A tryptophan on a helix, with methionine and leucine one turn away, marks the binding site considered here on ParM, a chromosome segregation protein from Enterobacterales. The binder is an 84-residue miniprotein.

Target sequence: MYVTQYSAECMLFIWYMIKRMRKMSGNGTKHRMSAVQRTILLSMYLLEKKLKEPIAISDLRRIINTNRASLEEPLLERGNFAVSCKTLNERGYLTKYRDKRTLKVAYRLTEAGKVDGKVLSDIYLKSLEEE

Starting binder sequence: QFPDGLSDDGFRNEVASSVGSHLKKYASPEDAARIAEALKNKASKEEMRRLFSEAISRVSSPRHREEVREVLQFVLGFISLMAQ

Predicted structure:
């Protein structure tokens, strides 16, 4: 069985993993999370291997919405997406960065966020191996 | 430093680069480059289907052909998103 290694470039690996996670129940994190919140943590975990800077909320939303469009799912609206990121920030999974001049927002995973992102990533890898 | 978010063209370029890089694992480098360039040039879904069909025709491994078909599904979703 071929095991896909994470690369810094792979928006398509995020797509494959989100597709797989749609068909799975439960997660191994300490907190109950919505599907959108799990998608945010997984996506950021994979993207941070490619990017060394905080991820703009608008880019993160567009990346996730590309995946949802490919799966014919409703797109995430800007306001609801921002609330999901804010909840993850309040729970200690994301660090918020805000430009005081423009008020634009970006995020990074905290150490706790990386732990949970890795758990979600490992679930996908196990799912891939079983197929 | 603070990221400003990508323009539509910047986001398209990132997706195209990612698609091209990923496709090199399964298809010829020439076909991967062709597809990436077409994405940057805002190719239609029909042009992308044609390019992917040609790329698949040059791939002998059934497993690799399936991987290339999965990338096409992703690309078609991307084009739909950007048309809004």
């Amino acid at each position: 069985m071929y095991v896909t290694q994470y690369s810094a470039e792979c928006m398509l690996f995020i797509w494959y993993m989100i597709k797989r996670m749609r068909k799975m129940s439960g997660n191994g994190t300490k907190h109950r999370m919505s599907a959108v919140q799990r998608t945010i943590l997984l996506s950021m975990y994979l993207l941070e291997k490619k990017l060394k800077e905080p991820i703009a909320i608008s880019d993160l939303r567009r990346i996730i919405n590309t995946n949802r469009a490919s799966l014919e799912e409703p797109l995430l609206e800007r306001g609801n997406f921002a609330v999901s990121c804010k909840t993850l920030n309040e729970r200690g999974y994301l660090t918020k960065y805000r430009d005081k001049r423009t008020l634009k927002v970006a995020y990074r995973l905290t150490e706790a966020g990386k732990v949970d992102g890795k758990v979600l990533s490992d679930i996908y890898l196990k799912s891939l191996e079983e197929e | 430093q603070f990221p400003d978010g990508l323009s539509d063209d910047g986001f398209r370029n990132e997706v195209a680069s990612s698609v091209g890089s990923h496709l090199k694992k399964y298809a010829s480098p020439e076909d991967a480059a062709r597809i990436a360039e077409a994405l940057k040039n805002k190719a239609s879904k029909e042009e992308m289907r044609r390019l992917f069909s040609e790329a698949i025709s040059r791939v002998s491994s059934p497993r690799h052909r399936e991987e290339v078909r999965e990338v096409l599904q992703f690309v078609l979703g991307f084009i739909s998103l950007m048309a809004q």

All structures and binding outcomes described here come from computation, and none has been measured experimentally.

That tryptophan, target Trp15, meets Glu70, Gln73 and Phe74 of the binder's fourth helix. The binder's first helix lies against target Met11, Leu12, Arg62 and Ile63, while its N-terminal loop reaches the target's strands. Each variant is built on the best design so far, called the template, and compared with it. Mutations always refer to binder residues.

## Variant 1: Gln73→Glu/Leu81→Asn

In the fourth helix, binder Gln73 rests on target Trp15 and hydrogen-bonds to the Ser70 backbone, while binder Leu81 contacts target Asn65, Thr66 and Leu75. Placed in the template, the pair seems unfavorable to predicted binding. No reliable bound arrangement emerges, so the effects of adding a charge and removing a hydrophobic group cannot be separated.

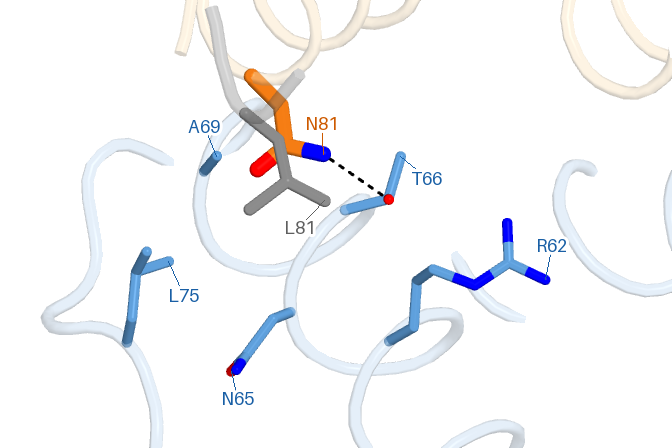
Leu81→Asn near target Asn65, Thr66 and Leu75, with the old side chain gray, the new one orange and target residues blue. Throughout, dashed lines are the polar contacts of just the one model drawn; the discussion ignores those that don't recur across predictions.

## Variant 2: Ser18→Thr/Leu81→Ile

Binder Ser18, in the first helix, grazes target residues Glu9 to Leu12, and binder Leu81 lies against target Asn65, Thr66 and Leu75. The prediction classes this pair as affinity-reducing. Both new residues are β-branched, which helices tend to disfavor, but the modelled complex is too uncertain to confirm that explanation.

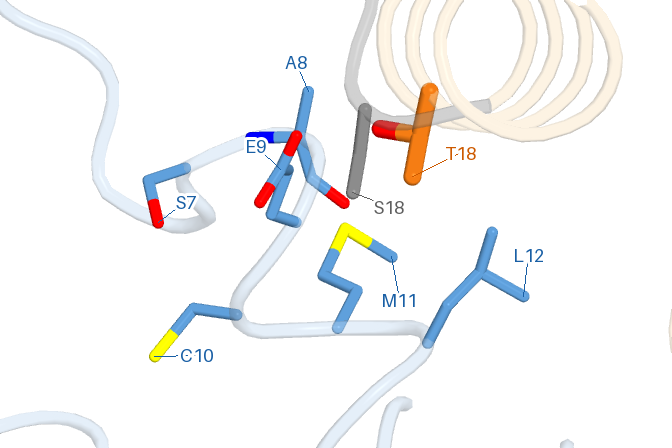
Ser18→Thr beside target residues Ser7 to Leu12.

## Variant 3: Leu6→Phe

Leu6, in the binder's loop, leans on target Asp59 and uses its backbone to hydrogen-bond with target Asp59 and Arg62. The mutation makes predicted binding weaker. The variant cannot be placed with confidence; perhaps the larger ring prevents the loop from settling against the target.

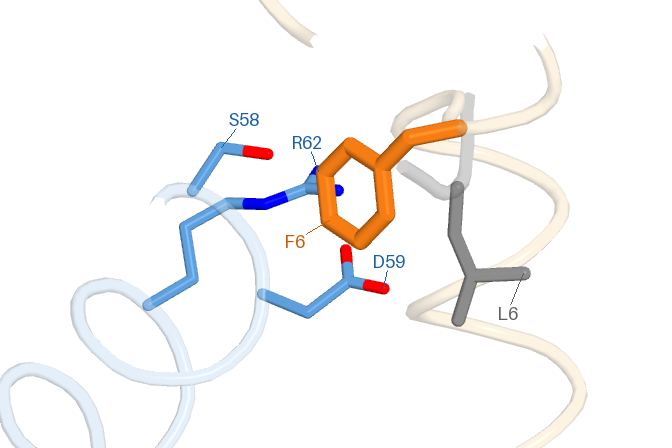
Leu6→Phe overlaid on the template's pose, near target Ser58, Asp59 and Arg62.

## Variant 4: Gln73→Arg

This mutation replaces the glutamine spanning target Trp15 and the Ser70 backbone. Computed affinity turns out lower, and the binding geometry is unresolved. Arginine may be too long to preserve the hydrogen bond, or its charge may be unwelcome near target Lys19.

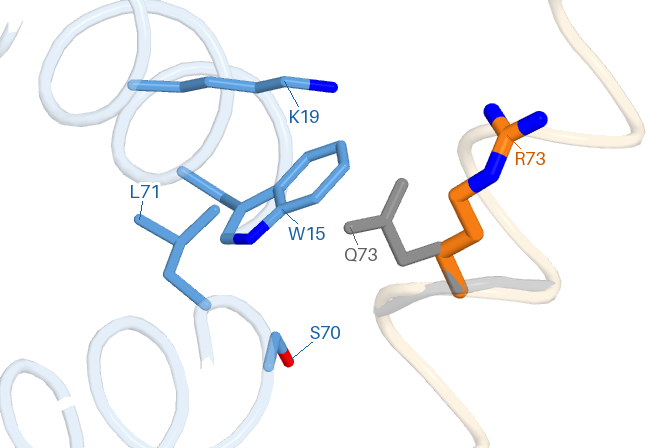
Gln73→Arg overlaid on the template's pose, near target Trp15, Lys19 and Ser70.

## Variant 5: Ser17→Glu/Pro29→Glu

Neither Ser17 in the binder's first helix nor Pro29 in its second touches the target consistently. Together, the mutations appear highly favorable to predicted binding, and this variant becomes the template.

Binder Glu17 only brushes target Ala8 and binder Glu29 has no steady partner, so their contacts do not explain the gain. An indirect effect on the first helix is possible. In the new template, binder Ser18 hydrogen-bonds to the target's Ala8 backbone, and binder Glu14, initially paired with target Lys50, lies against target Gln5 and Tyr6.

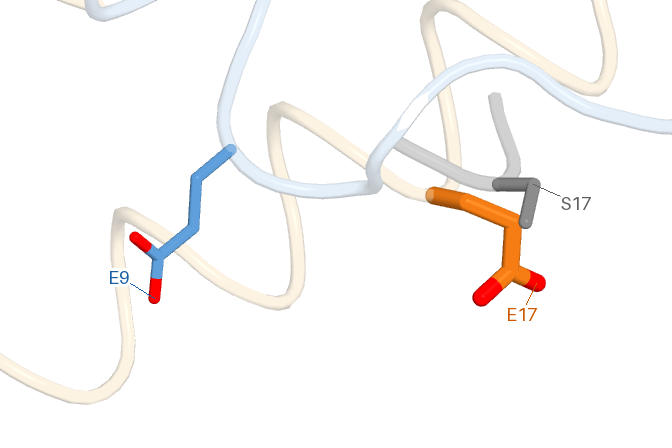
Ser17→Glu shown with target Glu9.

## Variant 6: Leu81→Tyr

In this template, binder Leu81 sits among target Arg62, Asn65, Thr66 and Leu75. Tyrosine makes modelled binding much weaker. It keeps the same neighbors, yet the binder's Pro3 loses contact with target Pro54. Accommodating the bulky ring may disturb the fit elsewhere.

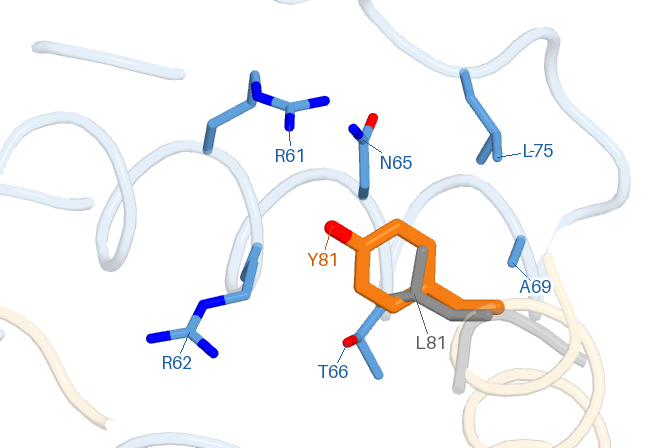
Leu81→Tyr among target Arg62, Asn65, Thr66 and Leu75.

## Variant 7: Ser18→Ile/Leu81→Ile

Binder Ser18 now touches target Ala8 and Met11 and hydrogen-bonds to the Ala8 backbone; binder Leu81 occupies the patch around target Thr66. Predicted affinity after both mutations turns out far lower, with no dependable pose. Isoleucine lacks serine's hydroxyl for that bond, although either substitution could be responsible.

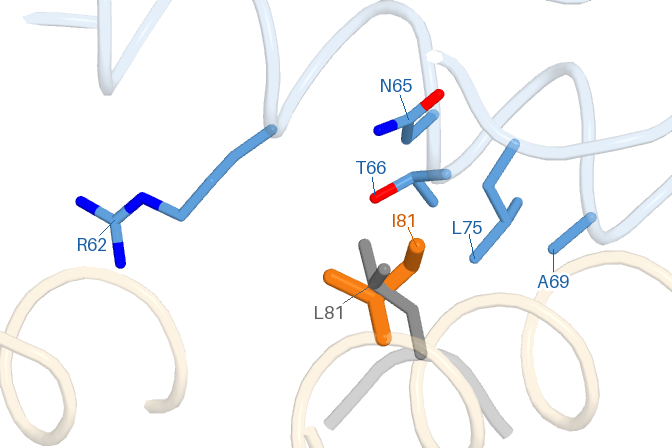
Leu81→Ile near target Arg62, Asn65, Thr66 and Leu75.

## Variant 8: Gln1→Leu/Glu14→Ser

The binder's terminal Gln1 scarcely reaches target Glu53, whereas its Glu14 contacts target Gln5 and Tyr6 and hydrogen-bonds to the Tyr6 backbone. The combination seems strongly unfavorable to computed binding. Binder Leu1 remains peripheral, and Ser14 only skims target Thr4, Ala8 and Met11. Serine is plausibly too short, though its effect is not isolated.

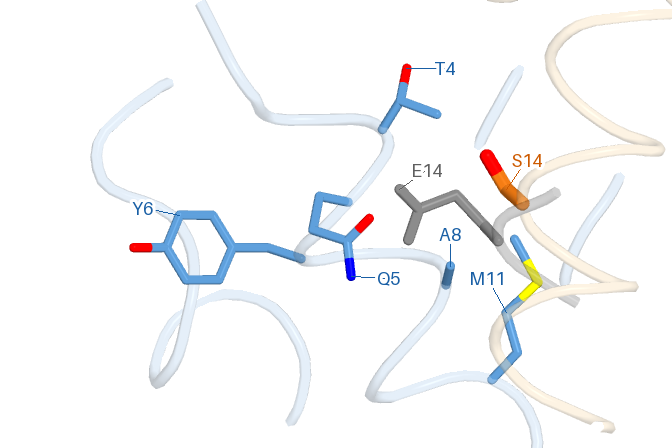
Glu14→Ser near target Thr4, Gln5, Tyr6 and Met11.

## Variant 9: Val15→Met

Val15, in the binder's first helix, presses against target Met11. The mutation is predicted to be sharply affinity-reducing. Methionine retains that contact and also reaches target Thr66, so touching more residues need not help. A long, flexible side chain may crowd a space suited to compact valine.

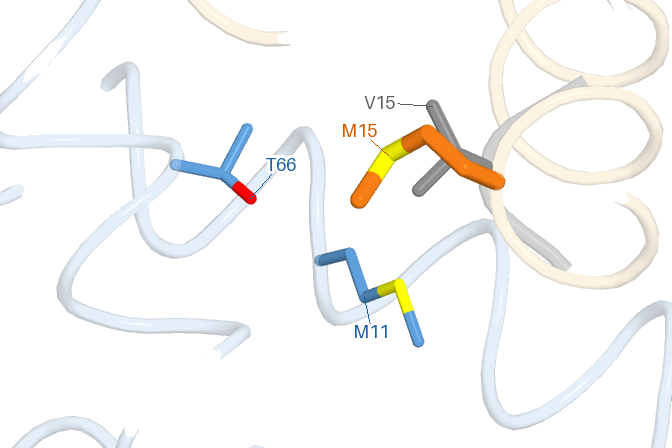
Val15→Met with target Met11 and Thr66.

## Variant 10: Phe2→Tyr/Phe11→Asp

Phe2, in the binder's loop, lies across the target strands at Tyr97 to Asp99 and Lys104 to Ala106. Phe11, in its first helix, covers target Arg62 and Ile63. These mutations make predicted binding far weaker, leaving no trustworthy pose. Putting a charge against hydrophobic Ile63 is a likely cost, but the added tyrosine hydroxyl may also contribute.

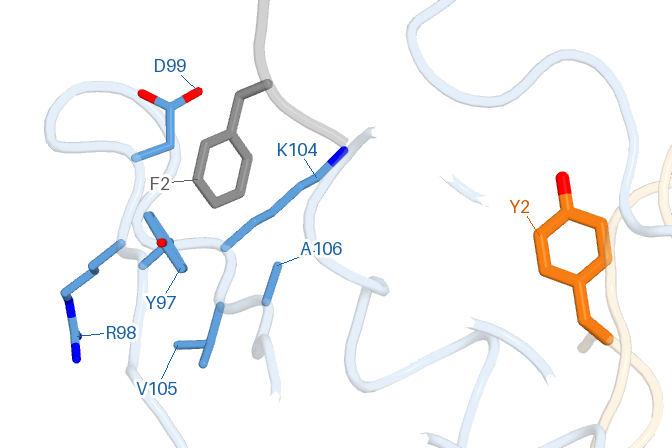
Phe2→Tyr overlaid on the template's pose, by target Tyr97 to Asp99 and Lys104 to Ala106.

## Variant 11: Glu14→Tyr

Binder Glu14 extends from the first helix to target Gln5 and Tyr6, bonding to the latter's backbone. Computed affinity following the mutation turns out far higher, and tyrosine joins Glu17 and Glu29 in the template.

Binder Tyr14 nestles among target Thr4, Tyr6, Ser7, Met11 and Ile63 and hydrogen-bonds to the Ser7 backbone. Binder Asp9 and Asn13 also gain contact with target Tyr2. The ring probably fills a partly hydrophobic recess while still offering a polar group to the target's loop.

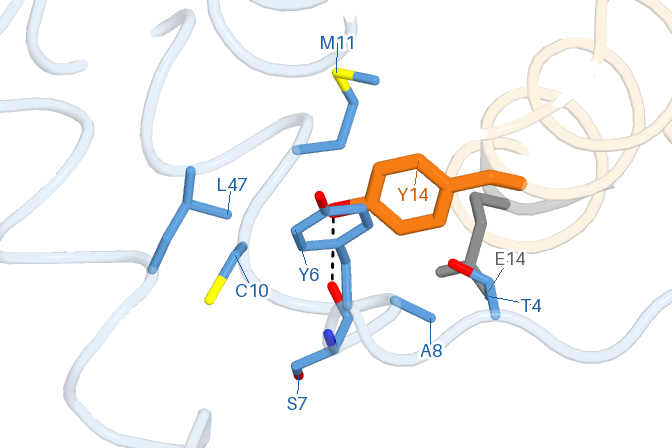
Glu14→Tyr among target Thr4, Tyr6, Ser7 and Met11.

## Variant 12: Tyr14→Lys

Lysine replaces the ring lying between the target's N-terminal loop, Met11 and Ile63. In the template, it appears very unfavorable to modelled binding. Binder Lys14 merely grazes target Met11, and binder Leu6 and Asp9 lose target Tyr6 and Tyr2, respectively. New fourth-helix contacts with target Lys19 and Arg62 do not compensate, suggesting that aromatic packing matters more than reach.

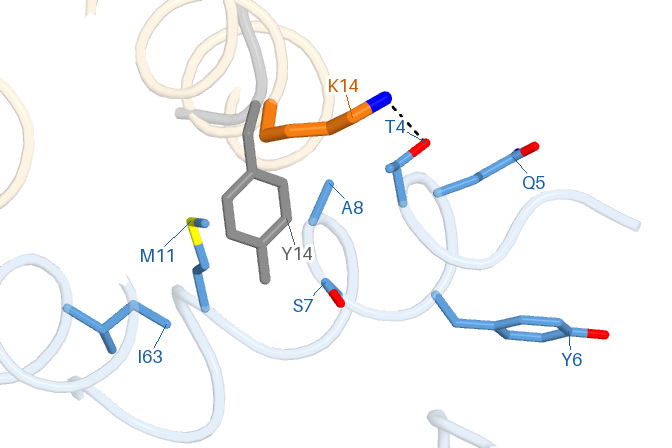
Tyr14→Lys near target Tyr6, Ser7, Met11 and Ile63.

## Variant 13: Leu6→Glu/Phe74→Tyr

Binder Leu6 touches target Tyr6 and Asp59, with backbone bonds to Asp59 and Arg62; binder Phe74 contacts target Met11, Leu12, Trp15 and Thr66. The prediction marks the pair as strongly affinity-reducing.

Binder Tyr74 keeps those neighbors and bonds through its backbone to target Ser70, but binder Glu6 has no stable contact. The binder shifts, loosening its loop from target Pro54, Val105 and Ala106. Repulsion from target Asp59 is a plausible cause, although the two mutations are not separated.

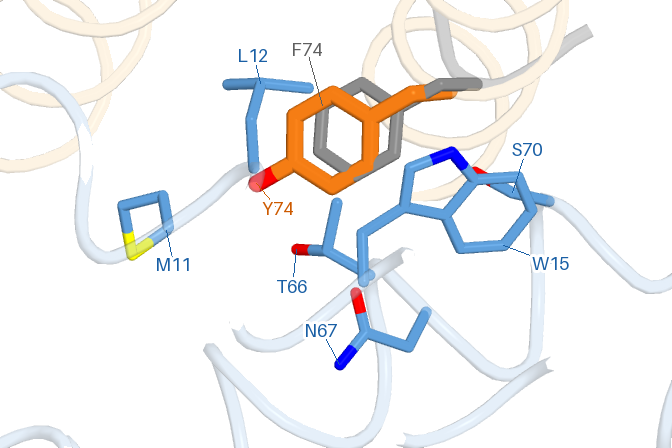
Phe74→Tyr among target Met11, Leu12, Trp15 and Thr66.

## Variant 14: Glu67→Leu

Glu67, in the binder's fourth helix, hydrogen-bonds to target Tyr16. Leucine makes predicted binding weaker. It hardly touches that tyrosine, and the bond from binder Asp9 to target Tyr2 also disappears. The position probably needs a hydrogen-bond acceptor, which a hydrocarbon side chain cannot supply.

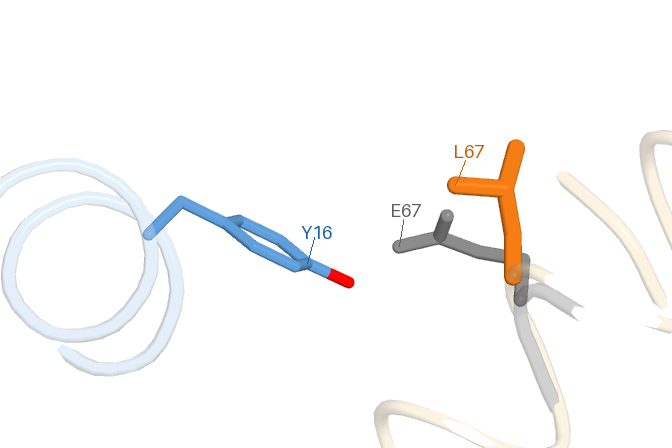
Glu67→Leu beside target Tyr16.

## Variant 15: Gly77→Leu

Binder Gly77, also in the fourth helix, makes glancing contact with target Ala69 and Ser70. Modelled affinity turns out much lower, and no convincing complex forms. The helices may approach too closely here to admit a large side chain.

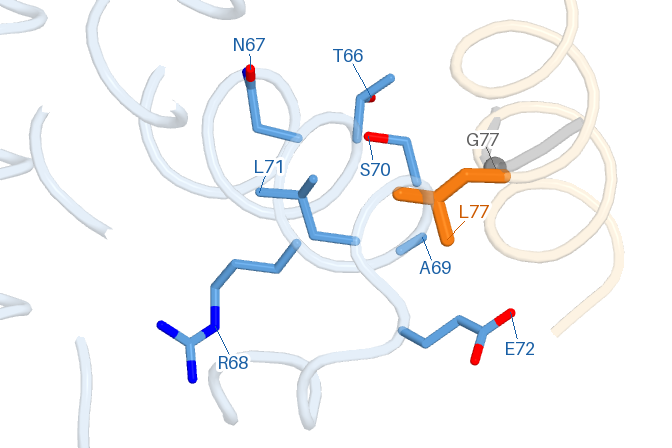
Gly77→Leu overlaid on the template's pose, beside target Thr66 to Glu72.

## Variant 16: Asp9→Leu/Leu81→Asn

Binder Asp9, in the first helix, touches and hydrogen-bonds to target Tyr2; binder Leu81 meets target Asn65, Thr66 and Leu75. The pair seems markedly unfavorable to predicted binding. Binder Leu9 keeps the contact without the bond, while Asn81 rests on target Ala69 instead. Lost polar bonding and lost hydrophobic packing may both contribute.

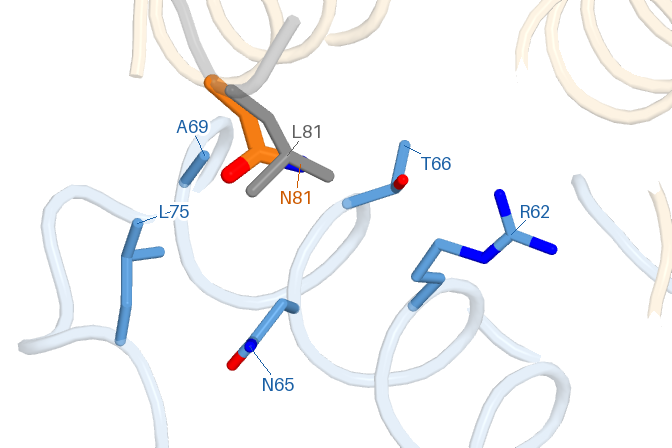
Leu81→Asn near target Asn65, Thr66, Ala69 and Leu75.

## Variant 17: Pro3→Met

Pro3, in the binder's loop, sits against target Pro54 and Ala106. The mutation is computed to be roughly affinity-neutral, and the template keeps proline. Methionine lightly touches target Ala56, Lys104 and Ala106. Binder Phe2 loses target Lys104 and Val105, while the binder's Phe74 backbone gains a bond to target Ser70; these changes may offset each other.

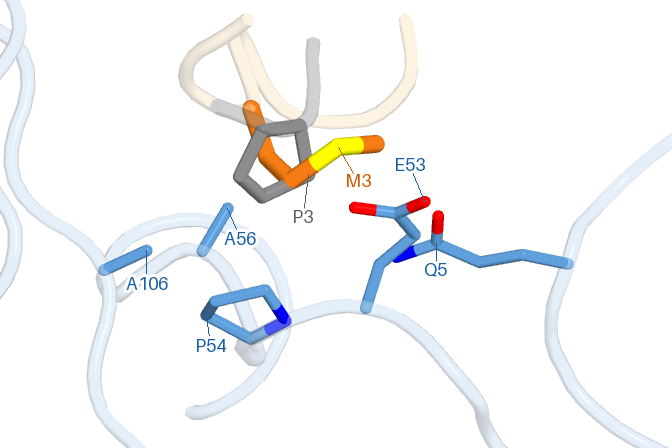
Pro3→Met near target Pro54, Ala56 and Ala106.

## Variant 18: Asp4→Gly/Tyr14→Arg

Asp4, in the binder's loop, only skims target Gln5 and Asp59, whereas binder Tyr14 is closely engaged with the target's N-terminal loop, Met11 and Ile63. The mutations make expected binding much weaker, and the pose is uncertain. Losing the ring would fit the lysine result, though glycine may also slacken the binder's loop.

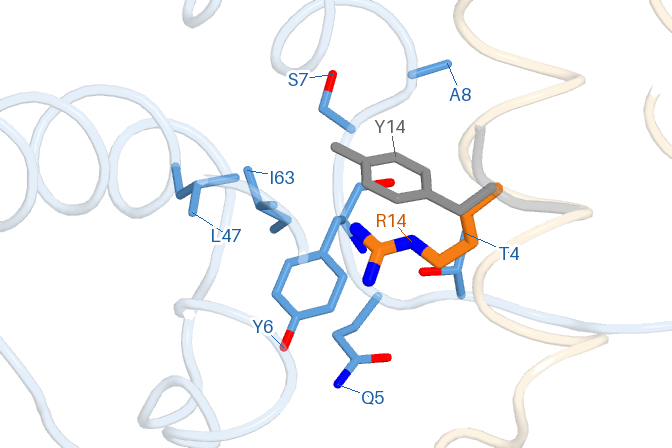
Tyr14→Arg overlaid on the template's pose, near target Thr4, Tyr6, Ser7 and Ile63.

## Variant 19: Glu17→Asn

Binder Glu17 has only marginal contact with target Ala8. Predicted affinity following the mutation turns out far lower, with no well-defined docking. Contacts do not account for this. Asparagine may destabilize the first helix, or the negative charge may matter at a distance.

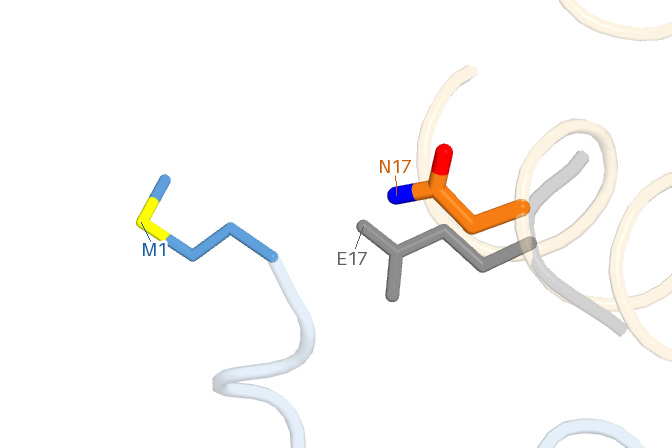
Glu17→Asn shown with target Met1.

The best design overall is variant 11, which carries Glu14→Tyr/Ser17→Glu/Pro29→Glu and is predicted to bind far better than the starting design.

Final binder sequence: QFPDGLSDDGFRNYVAESVGSHLKKYASEEDAARIAEALKNKASKEEMRRLFSEAISRVSSPRHREEVREVLQFVLGFISLMAQ

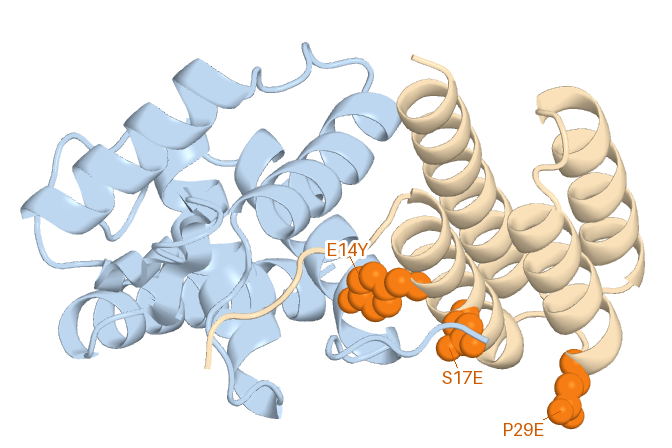
The final complex, with the target pale blue, the binder pale orange and side chains that differ from the start as orange spheres.

For this target, the predictions favor aromatic and aliphatic packing bordered by specific polar contacts. The clearest preference is tyrosine at binder position 14, joining the target's N-terminal loop to its Met11 and Ile63. Leucine is preferred at binder positions 6 and 81, compact valine at 15 and glycine at 77. Binder Phe2, Phe11 and Phe74 cover the target's strands, Ile63 and Trp15, respectively, although none is tested alone.

Around this core, the predictions favor keeping binder Glu67 for target Tyr16 and binder Gln73 for target Trp15 and Ser70. Less directly, they support the hydrogen bonds from binder Asp9 and Ser18 to target Tyr2 and Ala8. Glutamate is favored at binder position 17 despite its slight contact, while the separate value of Glu29 is unknown. The changes to avoid, on these predictions, are added bulk at positions 6, 15, 77 and 81, a charged residue in place of Tyr14, and hydrophobic replacements for side chains that already hydrogen-bond to the target.